# A nanobody against a rhodanese-like protein, change by change

The target was a rhodanese-like domain-containing protein from Alphaproteobacteria.

Target sequence: MAIRNTWEWVDGLRPRVPALSATELAERIARGDKLTLVDIRELQERVDSGAIANSHHVPRGMLEFWADPASTYYRDYFTEDAEYVVYCAGGGRSVLAALAMLDMGYTKVSHLDLGFGGWKKAGLPIEDAAATSRWQRKP

Starting nanobody, numbered sequentially: EVQLVESGGGLVQPGRSLTLSCAASGSITDWDVMGWYRQAPGKQRELVAAIYGGVTYYADSVKGRFTISRDNAKNSIYLQMNSLRPEDTALYYCARIFDHSTSKDYWGQGTQVTVSS

Predicted starting complex, target first:
């Protein structure tokens, strides 16, 4: 029995998840669309490379537990009717994470195609998350 | 605690141009969303133009006529308004959207633009 090829699995799932390009997301931010941005990377990735401003750091391993209103880990920026954009480094992990949110019952979930790497390559604004996250780092 | 001060409003004839300026009291960063909003009498405040890093946004009603720009060295944003129409008459506000440290929007007091023959 072979271990599932992750990229083949993710690529097969991509059609089930709406995607935004870096440019499309930046335009939506600029025009003031109400989006909940969810960074599912590991903390070290966010500290080392920065983040999209106003994104919530929700490590992939905690996502379902932070997103469940009945969980003792619940974070109140997860509301059922909000629109979410989930991002990771390259756009693979975020497909799986967005599907997990859709499977929980969230209805407006997209992911950032090509992830934070694509955002950075496009020259879009990057916040120094190390300076801002130290004050709020207490789950 | 960014304070925003608009200037450049006034009374102009249709077809003419105005430039609005907005000076910020603190540093403006690339990840700040800066914008111009307007509110006409009896209407809701609407986004006119915004700038976020190198990305600009324009409302359909002003696209092609208005240009937003930013000068980070002067902590200022500008709105060049060309081919003004009577329907552009409004109180124009400078705004800083998504102040990450306070989770607040910051608004100027507004500058009046009146387009009338």
């Amino acid at each position: 029995m072979a271990i599932r090829n992750t990229w083949e699995w993710v690529d097969g799932l991509r059609p089930r998840v709406p995607a935004l390009s870096a440019t499309e997301l930046a335009e939506r931010i600029a025009r003031g669309d109400k989006l909940t941005l969810v960074d599912i990377r590991e903390l070290q990735e966010r500290v080392d490379s920065g983040a999209i401003a106003n994104s919530h750091h929700v490590p992939r391993g905690m996502l379902e537990f932070w997103a469940d209103p009945a969980s003792t880990y619940y974070r109140d920026y997860f509301t059922e009717d909000a629109e979410y954009v989930v991002y990771c480094a390259g756009g693979g992990r975020s497909v799986l994470a967005a599907l997990a949110m859709l499977d929980m019952g969230y209805t407006k979930v997209s992911h950032l195609d090509l992830g934070f790497g694509g955002w950075k390559k496009a020259g879009l604004p990057i916040e120094d998350a190390a300076a801002t996250s130290r004050w709020q780092r207490k789950p | 605690e960014v304070q925003l001060v608009e200037s450049g409003g006034g009374l102009v004839q249709p077809g003419r141009s105005l430039t609005l300026s907005c000076a910020a009291s603190g540093s403006i960063t690339d990840w700040d969303v800066m914008g111009w909003y307007r509110q006409a009498p009896g209407k809701q405040r609407e986004l006119v133009a915004a700038i976020y890093g190198g990305v600009t946004y324009y409302a359909d009603s002003v696209k092609g006529r208005f240009t937003i720009s930013r000068d980070n060295a002067k902590n200022s944003i500008y709105l060049q308004m060309n081919s003004l129409r009577p329907e552009d008459t409004a109180l124009y506000y400078c705004a800083r959207i998504f102040d990450h440290s306070t989770s607040k929007d910051y608004w100027g007091q507004g500058t009046q633009v009146t387009v009338s023959s």

Every structure and outcome here was predicted by a model, and none has been verified by measurement.

## The target's helix and neighboring loops

Let's begin in the binder's CDR2, with Y52→M. Predicted binding was far weaker. The tyrosine had rested against the target's helical residues A26, I29, A30 and W119, along with P125 in a loop. With methionine, the model could not place the binder reliably, which suggests that a flexible chain was a poor substitute for the broad ring.

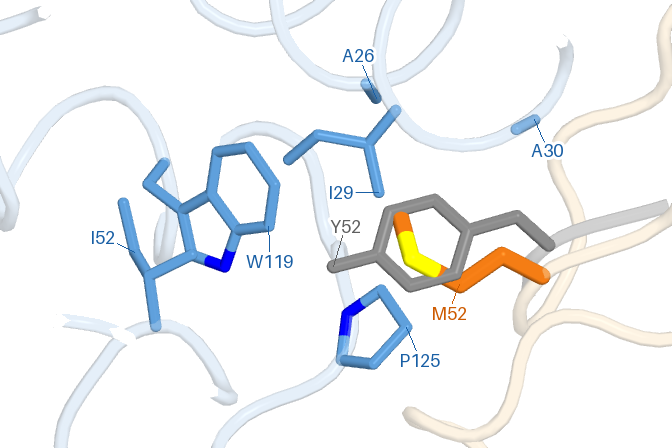
Y52→M, with the old side chain gray, the new one orange, and target residues including I29, W119 and P125 blue. The close-ups each come from a single predicted structure, whose polar contacts are dashed; the text counts only contacts that most of the models share.

The second round, H100→S in CDR3, was computed to be favorable and gave us a new incumbent. Histidine had hydrogen-bonded to the backbone of target N54. Serine stayed against that residue but bonded through its own backbone, so perhaps a smaller side chain let the loop settle more comfortably.

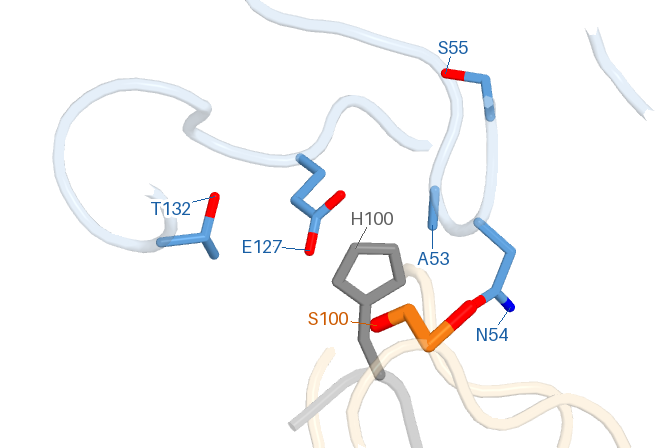
H100→S beside target A53, N54 and S55.

Next came V33→T/S100→F, which the model judged much less likely to bind. Binder V33 had touched target A30, and S100 target N54, but now no dependable arrangement emerged. Either a polar group against alanine or a bulky ring in CDR3 could have been responsible.

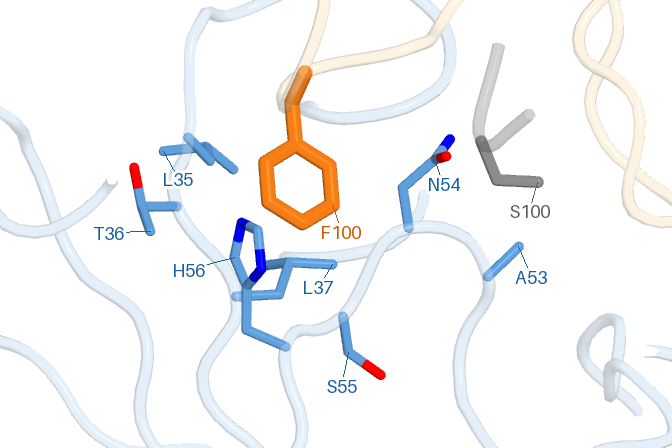
S100→F, laid onto the earlier design's pose, near target L35, L37 and N54.

With G54→T/D99→I, predicted binding grew stronger, and both changes were carried forward. Binder position 54 made no lasting contact before or after. The aspartate had only grazed target N54, whereas isoleucine nestled against I29, L35, L37 and N54 and formed a hydrogen bond with L35, backbone to backbone. Binder F98 left target N54 and gained a backbone hydrogen bond to target K34, which also formed a salt bridge with binder D105. Matching a hydrophobic side chain to a hydrophobic patch is a plausible explanation, although neither change was tested alone.

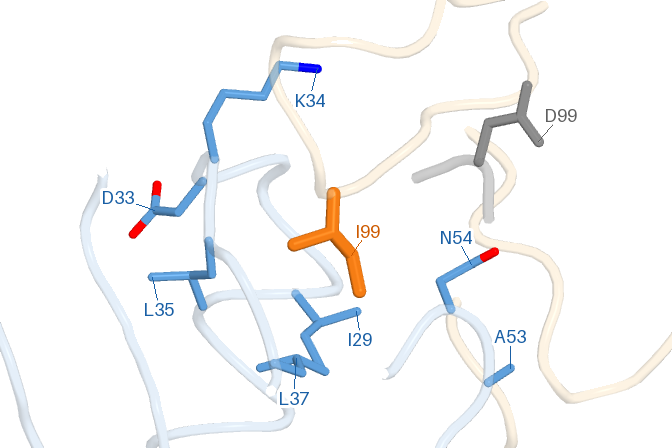
D99→I among target I29, L35 and L37, with the old binder laid onto the new pose.

The CDR2 pair G53→V/V55→F was computed to be highly unfavorable. The new valine pressed on target P125, which glycine had merely brushed, and phenylalanine kept position 55's contacts with target A26 and E27. Binder W31 meanwhile traded target I126 for P125. Crowding was possible, but these modest shifts did not explain so large a loss.

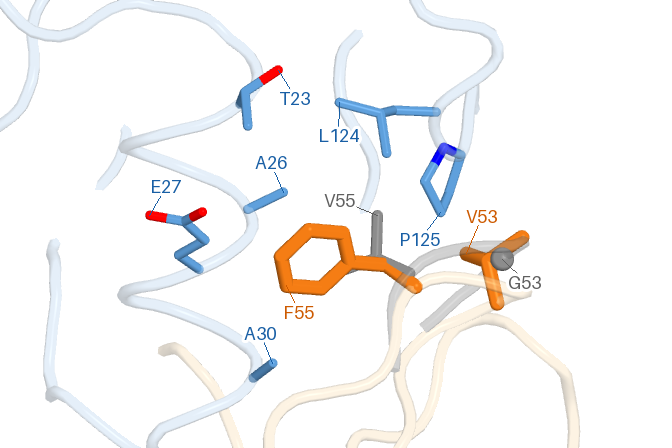
G53→V/V55→F near target A26, E27 and P125.

## CDR1 and the loop around target I126

W31→R made predicted binding much weaker. Arginine reached the same target residues as tryptophan, A53, I126 and E127, so the contacts offered no clear cause. Notice that putting a positive charge beside E127 produced no salt bridge.

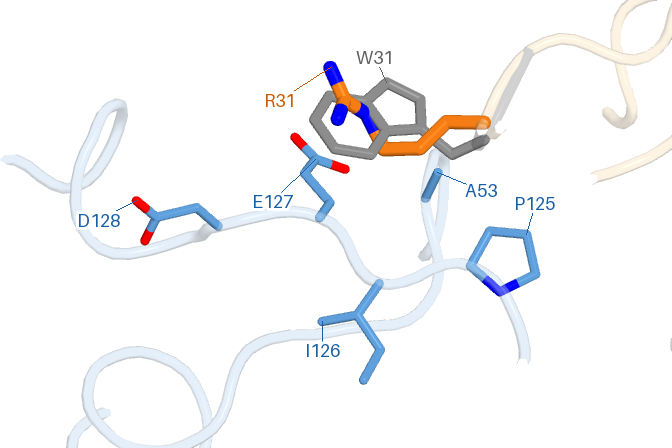
W31→R beside target A53, I126 and E127.

At the same position, W31→N made the design more likely to bind, by the model, and it became the incumbent. Asparagine still touched target A53 and E127, but replaced the packing against I126 with a hydrogen bond to its backbone. This site apparently rewarded a short, well-placed polar group over the bulk of tryptophan or arginine.

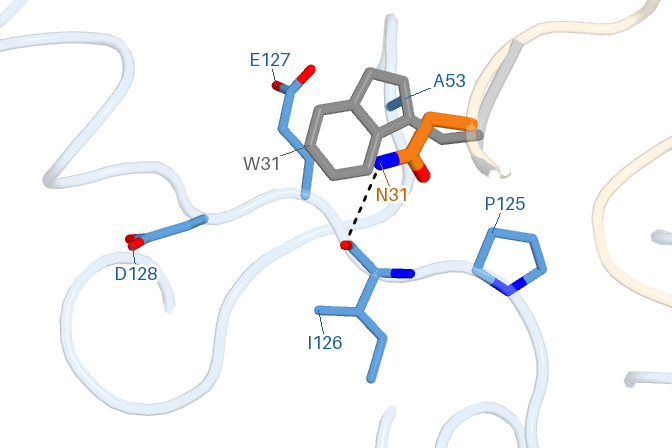
W31→N beside target A53, I126 and E127.

## From the helix to target K34

Round eight tried Y57→N, and predicted binding fell sharply. Tyrosine had leaned on target R31, and asparagine touched both A30 and R31. Elsewhere, though, binder L47 lost target R31 and binder S101 lost target K34. The ring may have offered the arginine a flat surface that helped seat the whole binder.

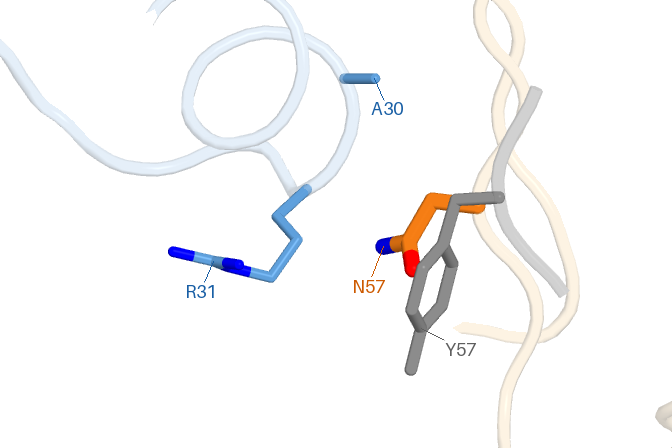
Y57→N next to target A30 and R31.

S100→G left predicted binding about the same, so serine stayed. By now, position 100 only skimmed target K34 and L35, with either residue. Binder F98 regained target N54, while binder I99 lost its backbone bond and S101 its contact with target K34, with little net effect.

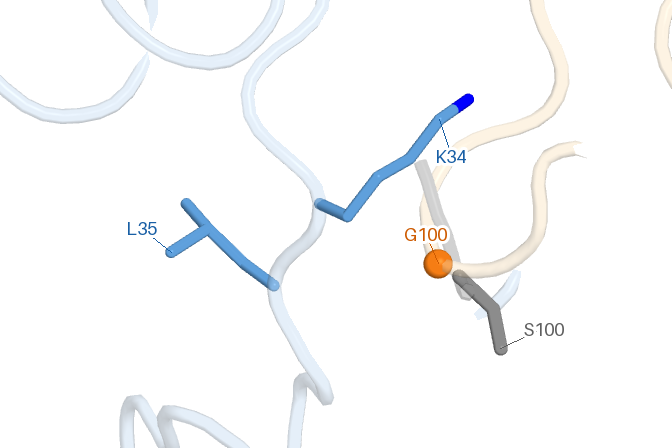
S100→G near target K34 and L35.

By the model, V33→K was far less likely to bind. Valine had sat against target I29 and A30, and with lysine no convincing complex was found. A long, charged side chain probably fitted badly on that nonpolar stretch of helix.

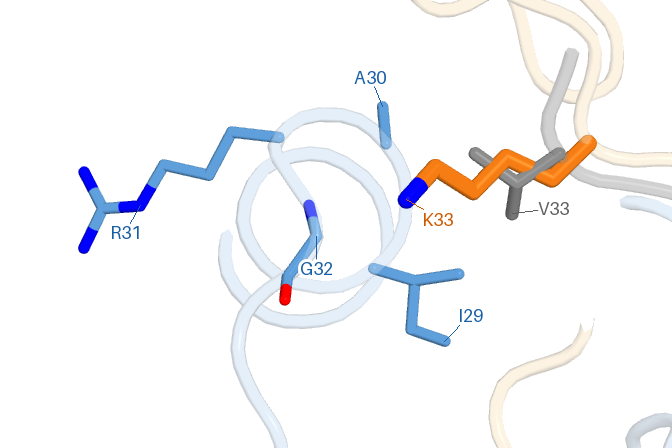
V33→K facing target I29 and A30.

S101→R was computed to be roughly neutral and was not kept. Arginine preserved serine's contact with target K34, reached A82 and formed a salt bridge with D81. Why no gain? Exposed salt bridges often barely repay the cost of shedding water and ordering a flexible chain, and that may have applied here.

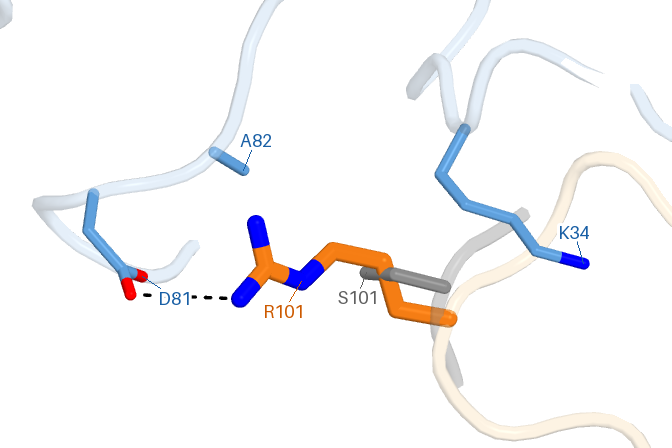
S101→R with target K34, D81 and A82.

## The hydrophobic surface around target I29

We returned to CDR2 with Y52→L, for which predicted binding was far weaker. Leucine retained target A26, I29, A30 and P125 but fell short of W119, and binder S101 lost target K34. Together with the methionine result, this suggested that the site needed tyrosine's reach and shape as well as hydrophobicity.

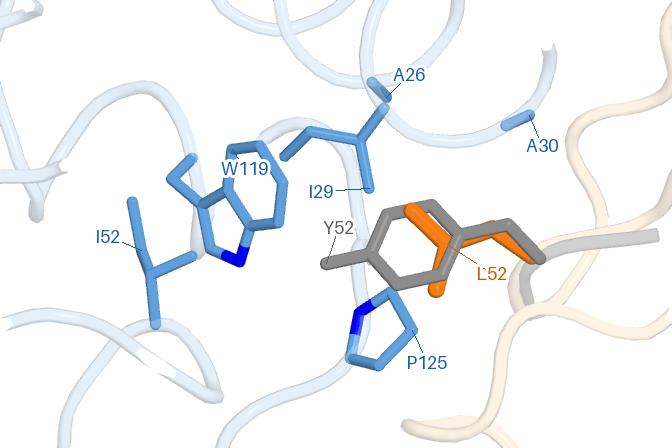
Y52→L among target A26, I29, W119 and P125.

G53→L/I99→L proved strongly unfavorable in the computation. In the incumbent, G53 lay at the fringe of target P125, and I99 fitted against target I29, L35 and L37. The variant could not be positioned with confidence, and we cannot separate the loss of glycine from the altered branching at 99.

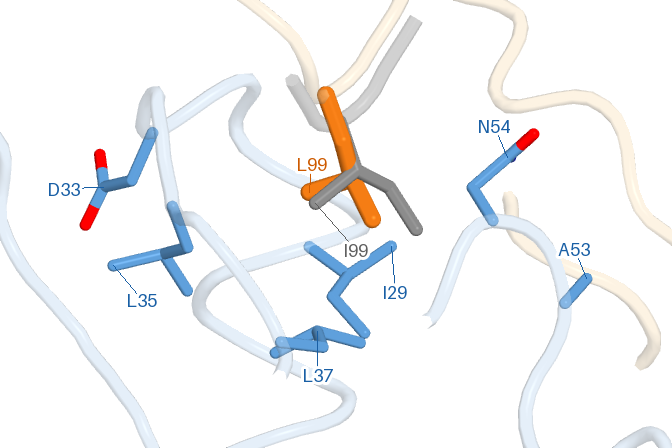
I99→L near target I29, L35 and L37.

The model also found Y52→L/I99→M much less likely to bind. Leucine again missed target W119, and binder S101 again lost target K34. Methionine touched target I29, L37 and N54 but gave up both the packing and the backbone bond with L35. Since Y52→L had been very damaging alone, methionine's share remained unknown.

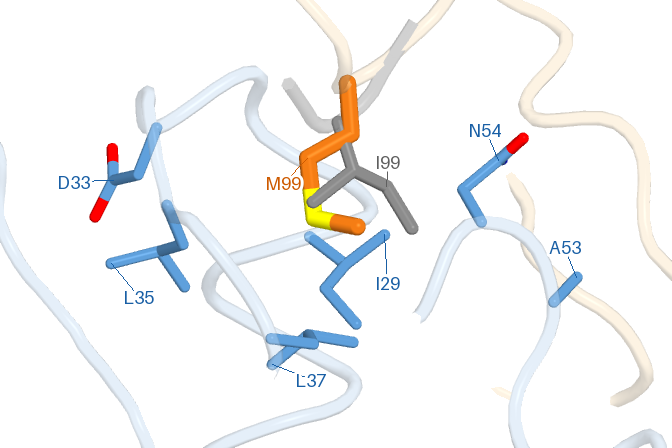
I99→M near target I29, L35, L37 and N54.

## The flanking contacts of CDR2 and CDR3

Y57→F made little difference to predicted binding, and the incumbent stood. Phenylalanine lay against target R31 as tyrosine had, although binder I99 slipped away from target L37. Compare that with asparagine at this position: the ring seemed to matter, and the hydroxyl hardly at all.

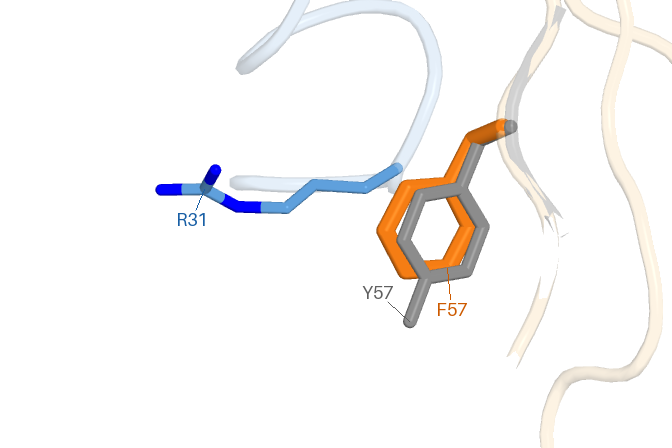
Y57→F against target R31.

For F98→D/S101→W, predicted binding was much weaker. Tryptophan spread from target K34 onto G32 and D33, and binder S100 picked up target N54. But position 98 lost its backbone bond to target K34, binder D105 lost its salt bridge, and binder I99 lost both its bond to target L35 and its contact with L37. Either change may have pulled CDR3 out of alignment.

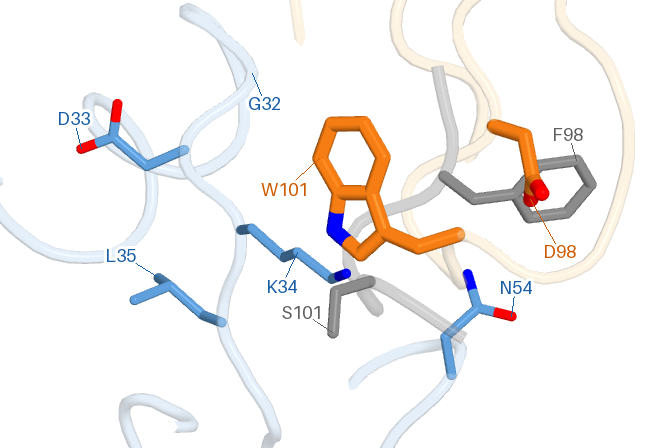
F98→D/S101→W along target G32, D33, K34 and L35.

V55→L was computed to be about neutral, so valine remained. Both side chains touched target A26 and E27, and leucine's extra carbon found no new partner.

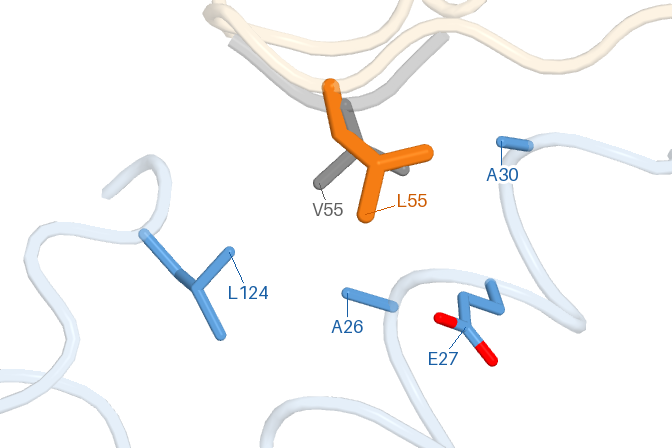
V55→L beside target A26 and E27.

## The interface as a whole

The best design overall carried W31→N/G54→T/D99→I/H100→S. Its predicted binding was far stronger than the starting nanobody's, and its interface was modelled with confidence.

Final sequence: EVQLVESGGGLVQPGRSLTLSCAASGSITDNDVMGWYRQAPGKQRELVAAIYGTVTYYADSVKGRFTISRDNAKNSIYLQMNSLRPEDTALYYCARIFISSTSKDYWGQGTQVTVSS

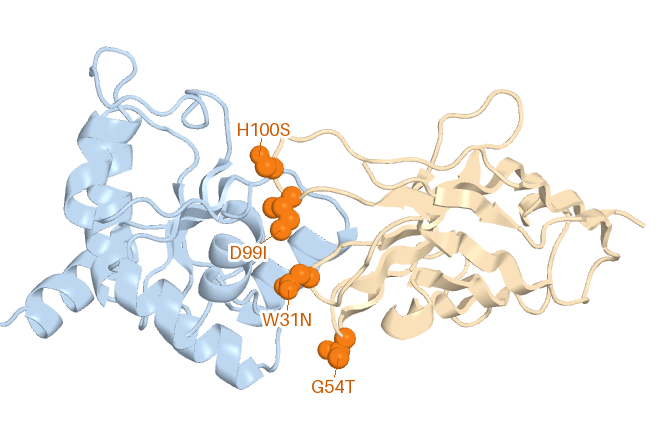
The final complex, with the target pale blue, the binder pale orange, and side chains that differ from the start as orange spheres.

So what did this target want from a binder? The predictions favored covering the hydrophobic surface around target I29 with three binder residues: a tyrosine at 52 that reached target W119, a compact nonpolar residue at 33, and an isoleucine at 99, though that position was never changed alone. Beside these, they favored an aromatic ring at binder 57 against target R31, valine or leucine at binder 55, and a small residue at binder 100.

The favored polar contacts leaned heavily on backbone groups. Binder N31 bonded to the main chain of target I126, and the main chain of binder F98 and I99 bonded to target K34 and L35, with binder D105 adding a salt bridge to K34.

The predictions argued against removing the ring at binder 52 or 57, and against arginine at 31 or lysine at 33. Paired changes also suggested caution about enlarging binder G53 or disturbing CDR3's backbone bonds. Extra contacts from binder 101 brought no predicted gain by themselves.